Biochemist: The target is an AMP-binding enzyme C-terminal domain-containing protein from Rhodococcus.

Target sequence: MVGRPEDALLYKGYTVDPQELEQLLLSRRGILDAVVVGRSVLGVGEMPVAFVVADAAESVTAEELIAFVAAAVPPYKKVREVVFVDELPLSPRGTVLRSALRDRLNEAHPEQSTEK

Starting nanobody, numbered sequentially along the chain: QVQLVESGGGLVQAGGSLRLSCAASGFIYYIRMAHWYRQAPGKEREWVAAISRGGTYIHYADSVKGRFTISRDNAKNTVYLQMNSLKPEDTAVYYCNVIGRPQKTPYDEYWGQGTQVTVSA

The predicted pose of the binder on its target:
Amino acid sequence: MVGRPEDALLYKGYTVDPQELEQLLLSRRGILDAVVVGRSVLGVGEMPVAFVVADAAESVTAEELIAFVAAAVPPYKKVREVVFVDELPLSPRGTVLRSALRDRLNEAHPEQSTEK
Amino acid sequence: QVQLVESGGGLVQAGGSLRLSCAASGFIYYIRMAHWYRQAPGKEREWVAAISRGGTYIHYADSVKGRFTISRDNAKNTVYLQMNSLKPEDTAVYYCNVIGRPQKTPYDEYWGQGTQVTVSA
């Protein structure tokens, strides 16, 4: 496990490091910023979902990004969904508020939240 | 290698104005959040203002609210602090602080070297 332990995802019993997925996305042309958080899914754990700020000058689709990551990682690490946003939610200090993103996912897909 | 360059400081009379600039260069090409801090002699560093890339988060310390305006030009990768109605109490070294997106390091925070602002009575 690399990155911050509190951000780790548990997908089908595997530990998935969101920072690894984020770095892959950030290496791609057309991506300005990216964060990966987990959607709680009964019986699965935390499904990886990417929130992406795309360069308006580039034509980037969710399908392209999912395929891009899938080509570089084992199947259990795949990003399963991409949500495009204009800006990531930030704390006053400039850190990404991952809890706000997880809360957004729970509202769109009303699964049991695993609040910590 | 210089990453952040502050400019615009100087000596000004009370009631006057100054505009500080903070230009980011090199590998700092995407700024998520920028801040201005200041430190007066013998005092702890104090947060002054913050702005997010999209401008959805813009906040000020109470001591400068209504007098200072933070802004940014994303195409020039530059952050500004317009300081109006300056008071002697605003005398300090002003520092630019930026938080970039993660790159090859887990910590993408950068500081400028500071620019002196002196407000005479």
């Amino acid at each position: 496990m690399v990155g911050r332990p509190e951000d780790a995802l548990l997908y089908k019993g595997y530990t998935v490091d969101p920072q690894e997925l984020e770095q892959l996305l950030l290496s791609r042309r057309g991506i300005l910023d990216a964060v990966v958080v987990g959607r709680s899914v009964l019986g699965v754990g935390e499904m990886p979902v990417a929130f992406v700020v795309a360069d308006a000058a580039e034509s980037v689709t969710a399908e392209e990004l999912i395929a891009f990551v899938a080509a570089a990682v084992p199947p259990y690490k795949k990003v399963r969904e991409v949500v495009f946003v204009d800006e990531l939610p930030l704390s006053p200090r400039g850190t990404v508020l991952r809890s706000a993103l997880r809360d957004r996912l729970n509202e769109a897909h009303p699964e049991q939240s695993t609040e910590k | 290698q210089v990453q952040l360059v502050e400019s615009g400081g100087g000596l000004v009379q009370a009631g006057g104005s100054l505009r500080l600039s903070c230009a980011a260069s090199g590998f700092i090409y995407y700024i998520r959040m920028a801040h201005w801090y200041r430190q007066a002699p013998g005092k702890e560093r104090e947060w002054v203002a913050a702005i997010s890339r999209g401008g959805t988060y813009i906040h000020y310390a109470d001591s400068v609210k209504g007098r200072f305006t933070i802004s940014r030009d994303n195409a020039k990768n530059t952050v500004y602090l317009q300081m109006n109605s300056l008071k002697p109490e605003d005398t300090a070294v002003y520092y630019c602080n930026v938080i970039g997106r993660p790159q090859k390091t887990p910590y993408d925070e950068y500081w400028g070297q500071g620019t002196q602002v002196t407000v005479s009575a």

Structural biologist: Every structure and binding outcome here is a computed prediction, with no assay behind it.

Biochemist: What does A50I do in the binder's CDR2?

Structural biologist: The variant is inferior by the score to the starting design. A50 only grazes target P92, and with isoleucine the binder cannot be placed reliably. There may be too little room for a branched side chain.

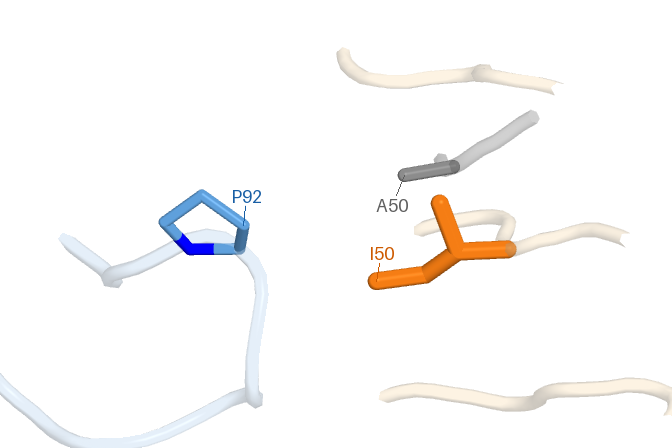
A50I near target P92, with the old side chain gray, the new one orange and target residues blue. The close-ups each come from a single predicted structure, whose polar contacts are dashed; a bond that most other predictions lack is treated as absent in the text.

Biochemist: And R32K+I99D, in CDR1 and CDR3?

Structural biologist: This pair is also inferior. Lysine keeps the arginine's salt bridge to target D33 and its contact with L90, but aspartate hardly reaches target G94, where isoleucine rested. The pose shifts, with binder Y57 moving from target P92 to L88 and P89. Either substitution could be responsible.

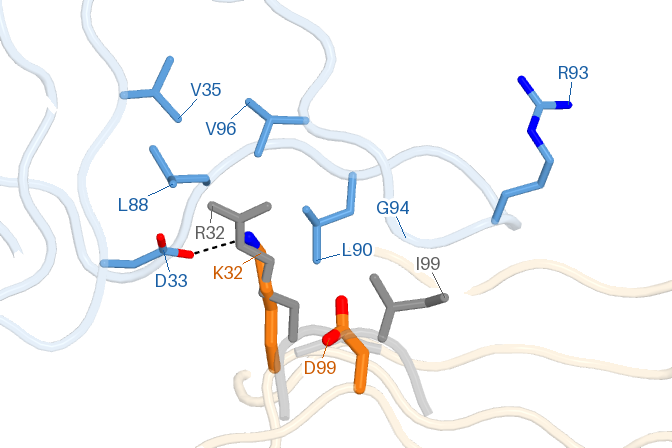
R32K+I99D with target D33, L90, G94 and their neighbors.

Biochemist: What about R32S alone?

Structural biologist: By the score it is far inferior, and no dependable binding pose emerges. Serine has neither the charge to pair with target D33 nor the length to lie against L90, which suggests that the arginine anchors the interface.

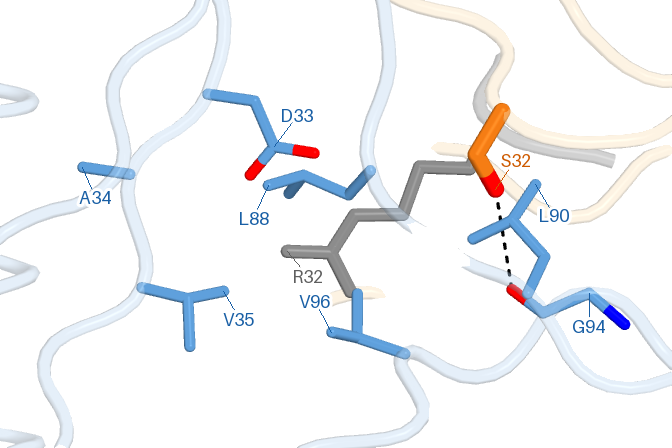
R32S with target residues including D33 and L90.

Biochemist: How does R32Q+R101E fare?

Structural biologist: It is far inferior, with the binder's placement uncertain. Glutamine cannot form the salt bridge. In CDR3, R101 donates hydrogen bonds to the backbone of target L26, I31 and L32, which a glutamate side chain is unsuited to do. The two losses cannot be separated here.

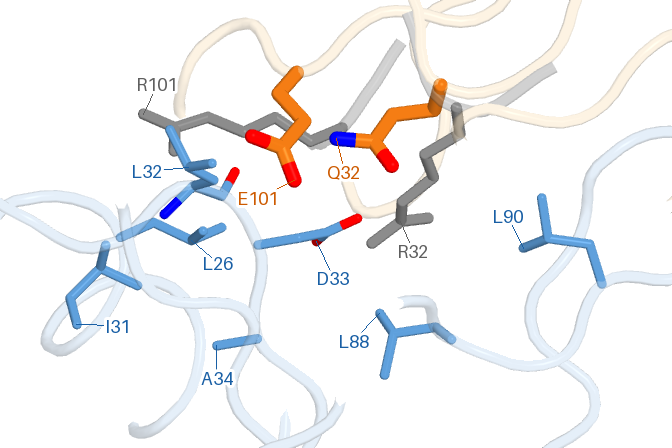
R32Q+R101E laid onto the earlier design's pose, with target L26, I31, L32 and D33 among the residues drawn.

Biochemist: And R32Y+S52P?

Structural biologist: Again far inferior, without a credible pose. Tyrosine offers target D33 no positive charge, while proline removes the CDR2 hydroxyl that hydrogen-bonds to target E87. Both may contribute.

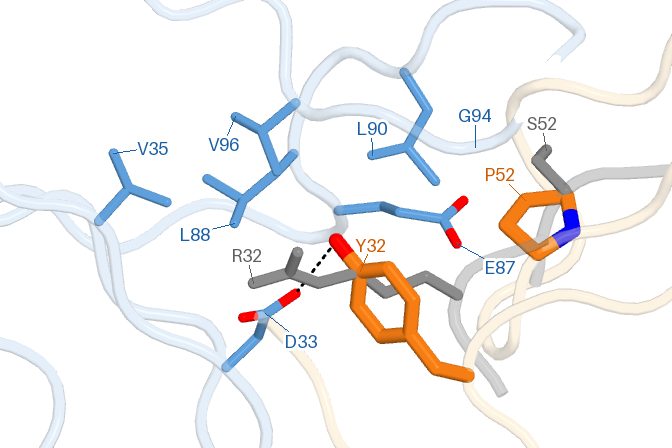
R32Y+S52P with target residues including D33, E87 and L90.

Biochemist: What happens with R101E+P106K, both in CDR3?

Structural biologist: The result is far inferior by the score, and the complex is poorly defined. Binder P106 only brushes target Q19, so I suspect the loss of R101's hydrogen bonds matters more, though this pair cannot prove it.

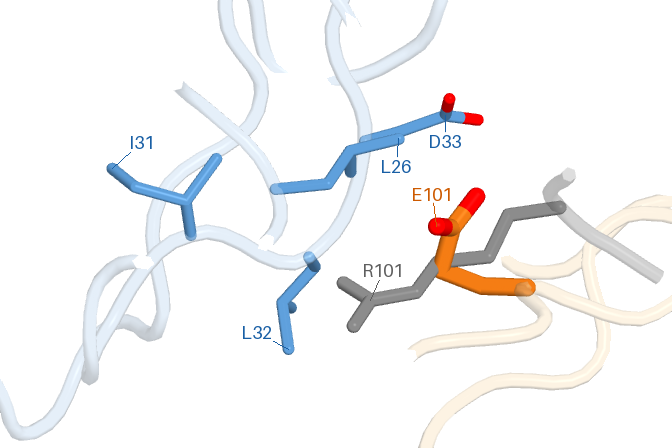
R101E with target L26, I31, L32 and D33.

Biochemist: What about R32G?

Structural biologist: Glycine is far inferior too, and leaves no trustworthy pose. With the side chain gone, nothing at this position can reach target D33 or L90. Like serine, it shows that losing this arginine is enough to undo the predicted interface.

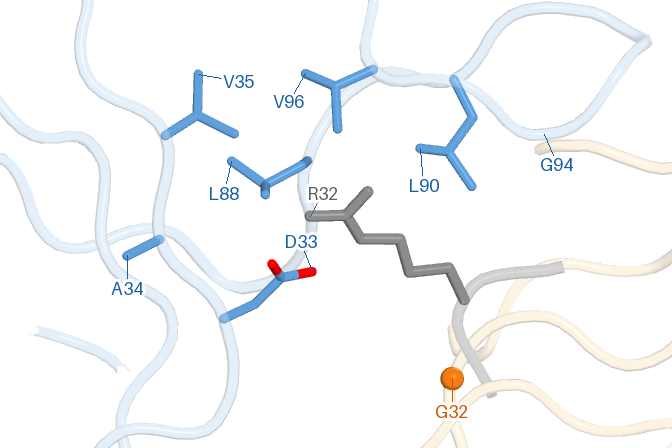
R32G with target residues including D33 and L90.

Biochemist: How about Y57Q+K104G, in CDR2 and CDR3?

Structural biologist: This variant is superior by the score and becomes the running best. Y57 lies against target P92, whereas glutamine hydrogen-bonds to E87 and the backbone of L88 and L90, and also leans on L90. Its amide suits those polar groups. Binder Y29, H59 and P106 gain contacts with target L32, P92 and Q23, respectively. Position 104 makes no lasting contact either way, but neither substitution can take sole credit.

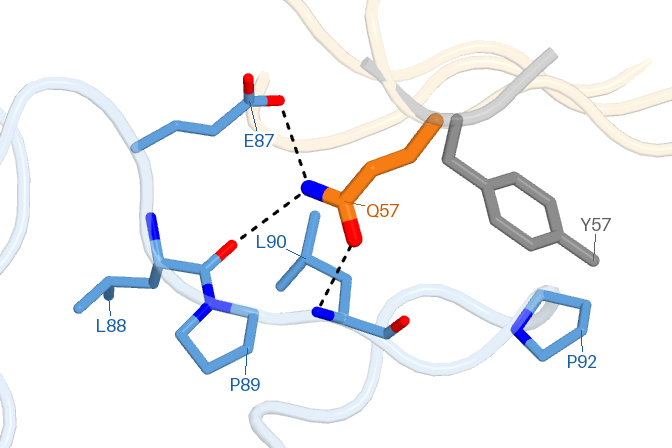
Y57Q beside target E87, L88, P89, L90 and P92.

Biochemist: On that background, what does G55A+Y107F do?

Structural biologist: It is superior, so both substitutions carry forward. Binder position 55, in CDR2, stays clear of the target. In CDR3, phenylalanine keeps the tyrosine's packing against target L26 and D33 but gives up hydrogen bonds to D33 and the L32 backbone. Binder P106 also loses target Q23. The hydroxyl seems dispensable, but the contacts do not explain the gain.

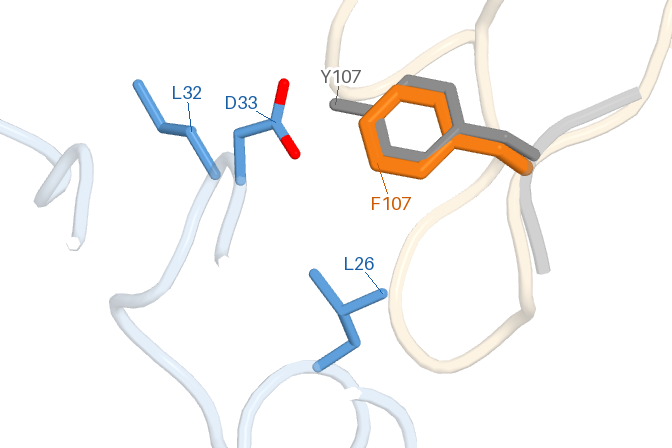
Y107F with target L26, L32 and D33.

Biochemist: And T105G in CDR3?

Structural biologist: By the score it is superior, making it the new running best. Neither residue makes a persistent target contact. Glycine might let the loop bend more comfortably, but that is conjecture.

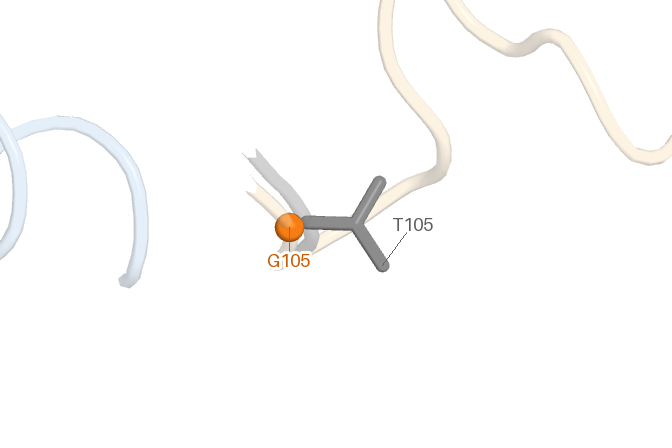
T105G, with no target residue close enough to be drawn.

Biochemist: What does G54D do in CDR2?

Structural biologist: It comes out about level with the running best and is not kept. The hydrogen bond to target E87 comes from the binder's backbone, so it survives. Aspartate brings a like charge close to E87, apparently at little net cost.

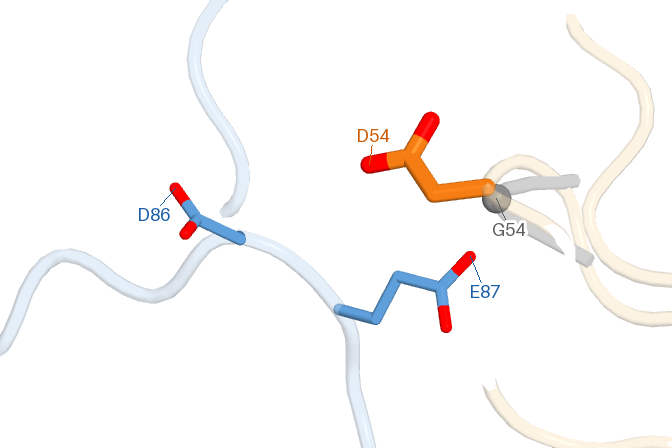
G54D near target D86 and E87.

Biochemist: And A50G?

Structural biologist: The score is essentially unchanged, so alanine stays. The faint contact with target P92 disappears, while binder I99 picks up contact with target G94. Taken with isoleucine, this suggests that small size matters more here than touching P92.

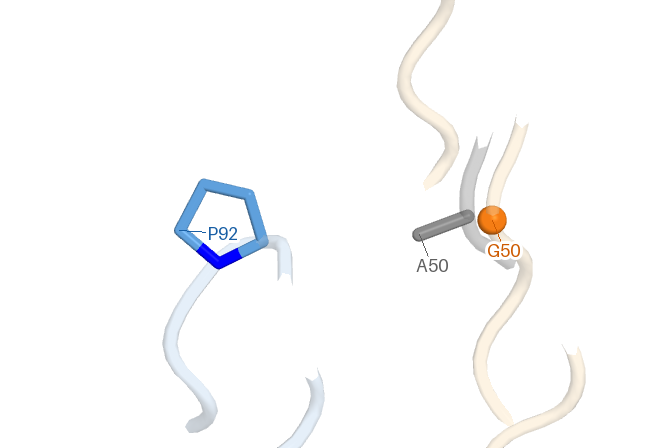
A50G near target P92.

Biochemist: What about Q57M?

Structural biologist: It roughly ties with the running best, which stands. Methionine still rests against target L90 but loses the hydrogen bonds to the L88 and L90 backbone. Those bonds therefore look optional, perhaps because nonpolar contact makes up for them.

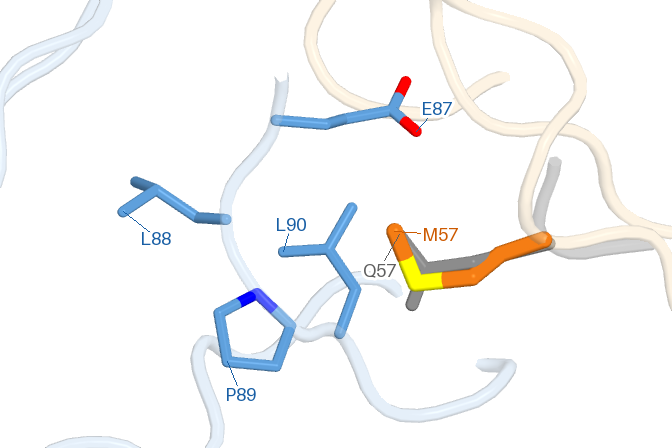
Q57M with target E87, L88, P89 and L90.

Biochemist: How does Y30F+Q57I compare?

Structural biologist: It is neither superior nor inferior to any real degree, and is not adopted. In CDR1, phenylalanine covers target L32 and D33 as tyrosine does, suggesting that the ring is what counts. Isoleucine, like methionine, keeps the contact with target L90 without the backbone hydrogen bonds.

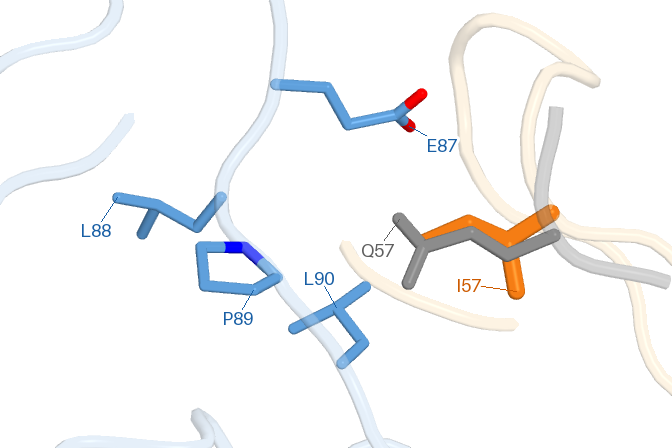
Q57I beside target E87, L88, P89 and L90.

Biochemist: And Y29K in CDR1?

Structural biologist: The score hardly moves, and tyrosine is retained. Y29 sits against target L32, while lysine finds no regular partner, so this contact appears to be a minor one.

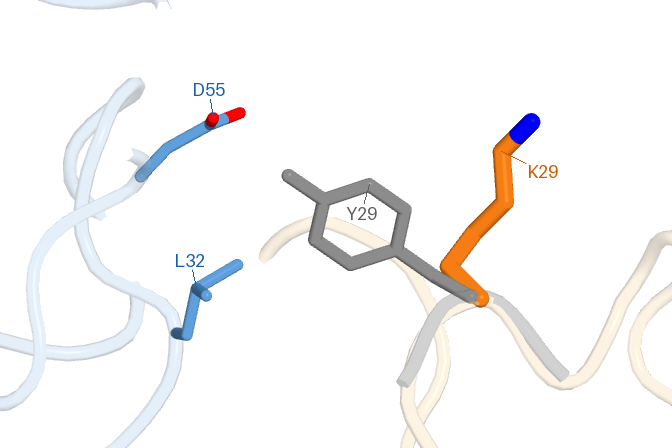
Y29K with target L32 and D55.

Biochemist: What happens with F107E?

Structural biologist: That variant is far inferior by the score. The ring lies across target L26 and D33, and glutamate holds on to neither. A carboxylate is probably a poor match for both a greasy leucine and a negative aspartate, whereas tyrosine and phenylalanine each supply a broad packing surface.

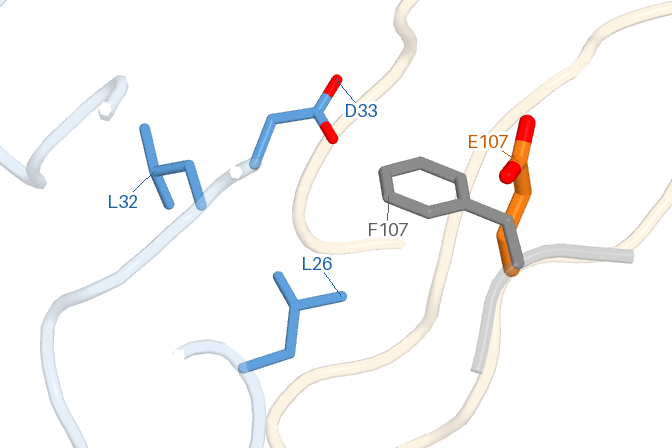
F107E with target L26, L32 and D33.

Biochemist: And Q57I+R101W?

Structural biologist: Far inferior to the running best. Isoleucine again keeps only its contact with target L90. Tryptophan still touches target L26 but loses the arginine's hydrogen bonds to the L26, I31 and L32 backbone. Binder F107 also comes off L26, and binder R32 trades contact with target V96 for a hydrogen bond to the G94 backbone. Since Q57I is tolerated alongside Y30F, R101W is the likelier cause.

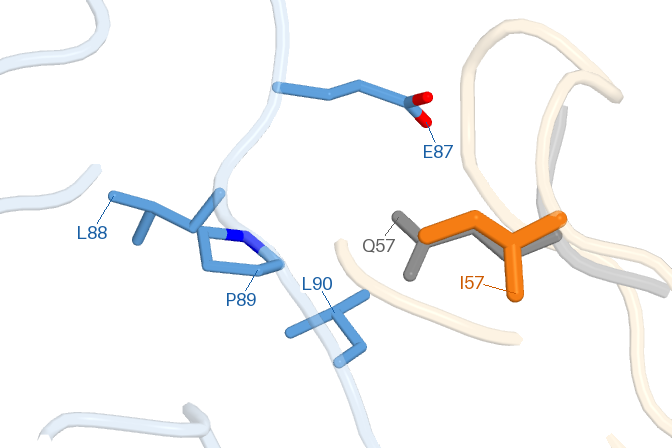
Q57I with target E87, L88, P89 and L90.

Biochemist: What does R53N do in CDR2?

Structural biologist: It is superior by the score and is carried forward. R53 scarcely meets target E87 despite their opposite charges, whereas N53 hydrogen-bonds to it through the binder's backbone. The smaller residue may help the loop settle around that carboxylate.

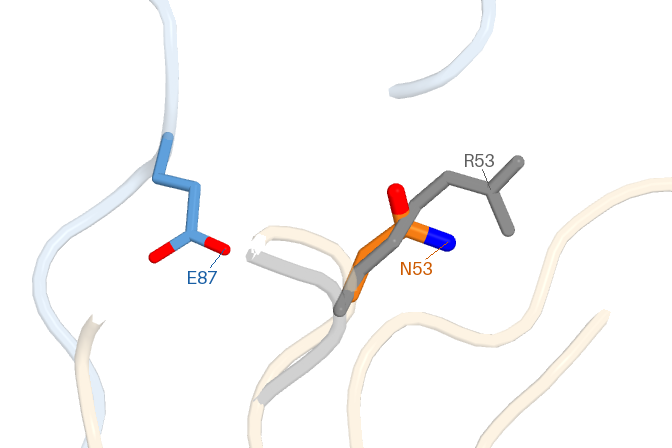
R53N beside target E87.

Biochemist: Which design is best overall?

Structural biologist: The one carrying R53N+G55A+Y57Q+K104G+T105G+Y107F. It is far superior to the start by the score, and its interface is predicted with confidence.

Final sequence: QVQLVESGGGLVQAGGSLRLSCAASGFIYYIRMAHWYRQAPGKEREWVAAISNGATQIHYADSVKGRFTISRDNAKNTVYLQMNSLKPEDTAVYYCNVIGRPQGGPFDEYWGQGTQVTVSA

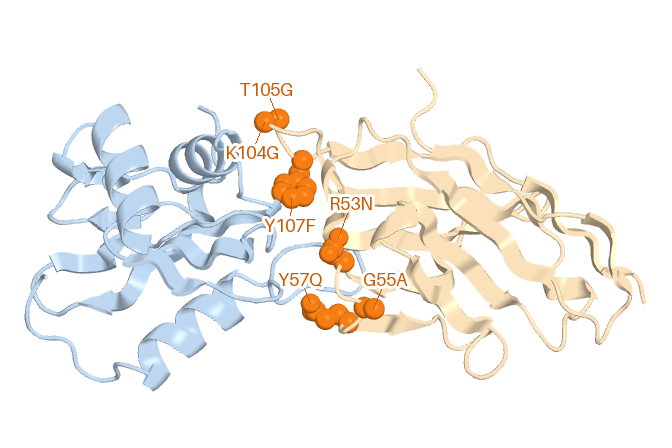
The whole final complex, with the target pale blue, the binder pale orange and side chains that differ from the start as orange spheres.

Biochemist: So what does this target want from a binder?

Structural biologist: The predictions favor two arginines: binder R32, pairing with target D33 and lying against L90 and V96, and binder R101, hydrogen-bonding to the backbone of target L26, I31 and L32. Every variant replacing either is inferior, although R101 is never changed alone. They also favor an aromatic ring at binder 107, over target L26 and D33, and accept tyrosine or phenylalanine at binder 30.

In the final model, target E87 is ringed by hydrogen bonds from binder S52, N53, G54, T56 and Q57. Binder M33, H35, W47 and H59 meet the target loop around P92. Position 57 can reach target L90 with a polar or nonpolar side chain, and glycine is favored at binder 105 for reasons the contacts do not reveal.

The predictions argue against a bulky residue at binder 50, a negative charge at 107, and giving up either the positive charge at 32 or the hydrogen-bond donors at 101.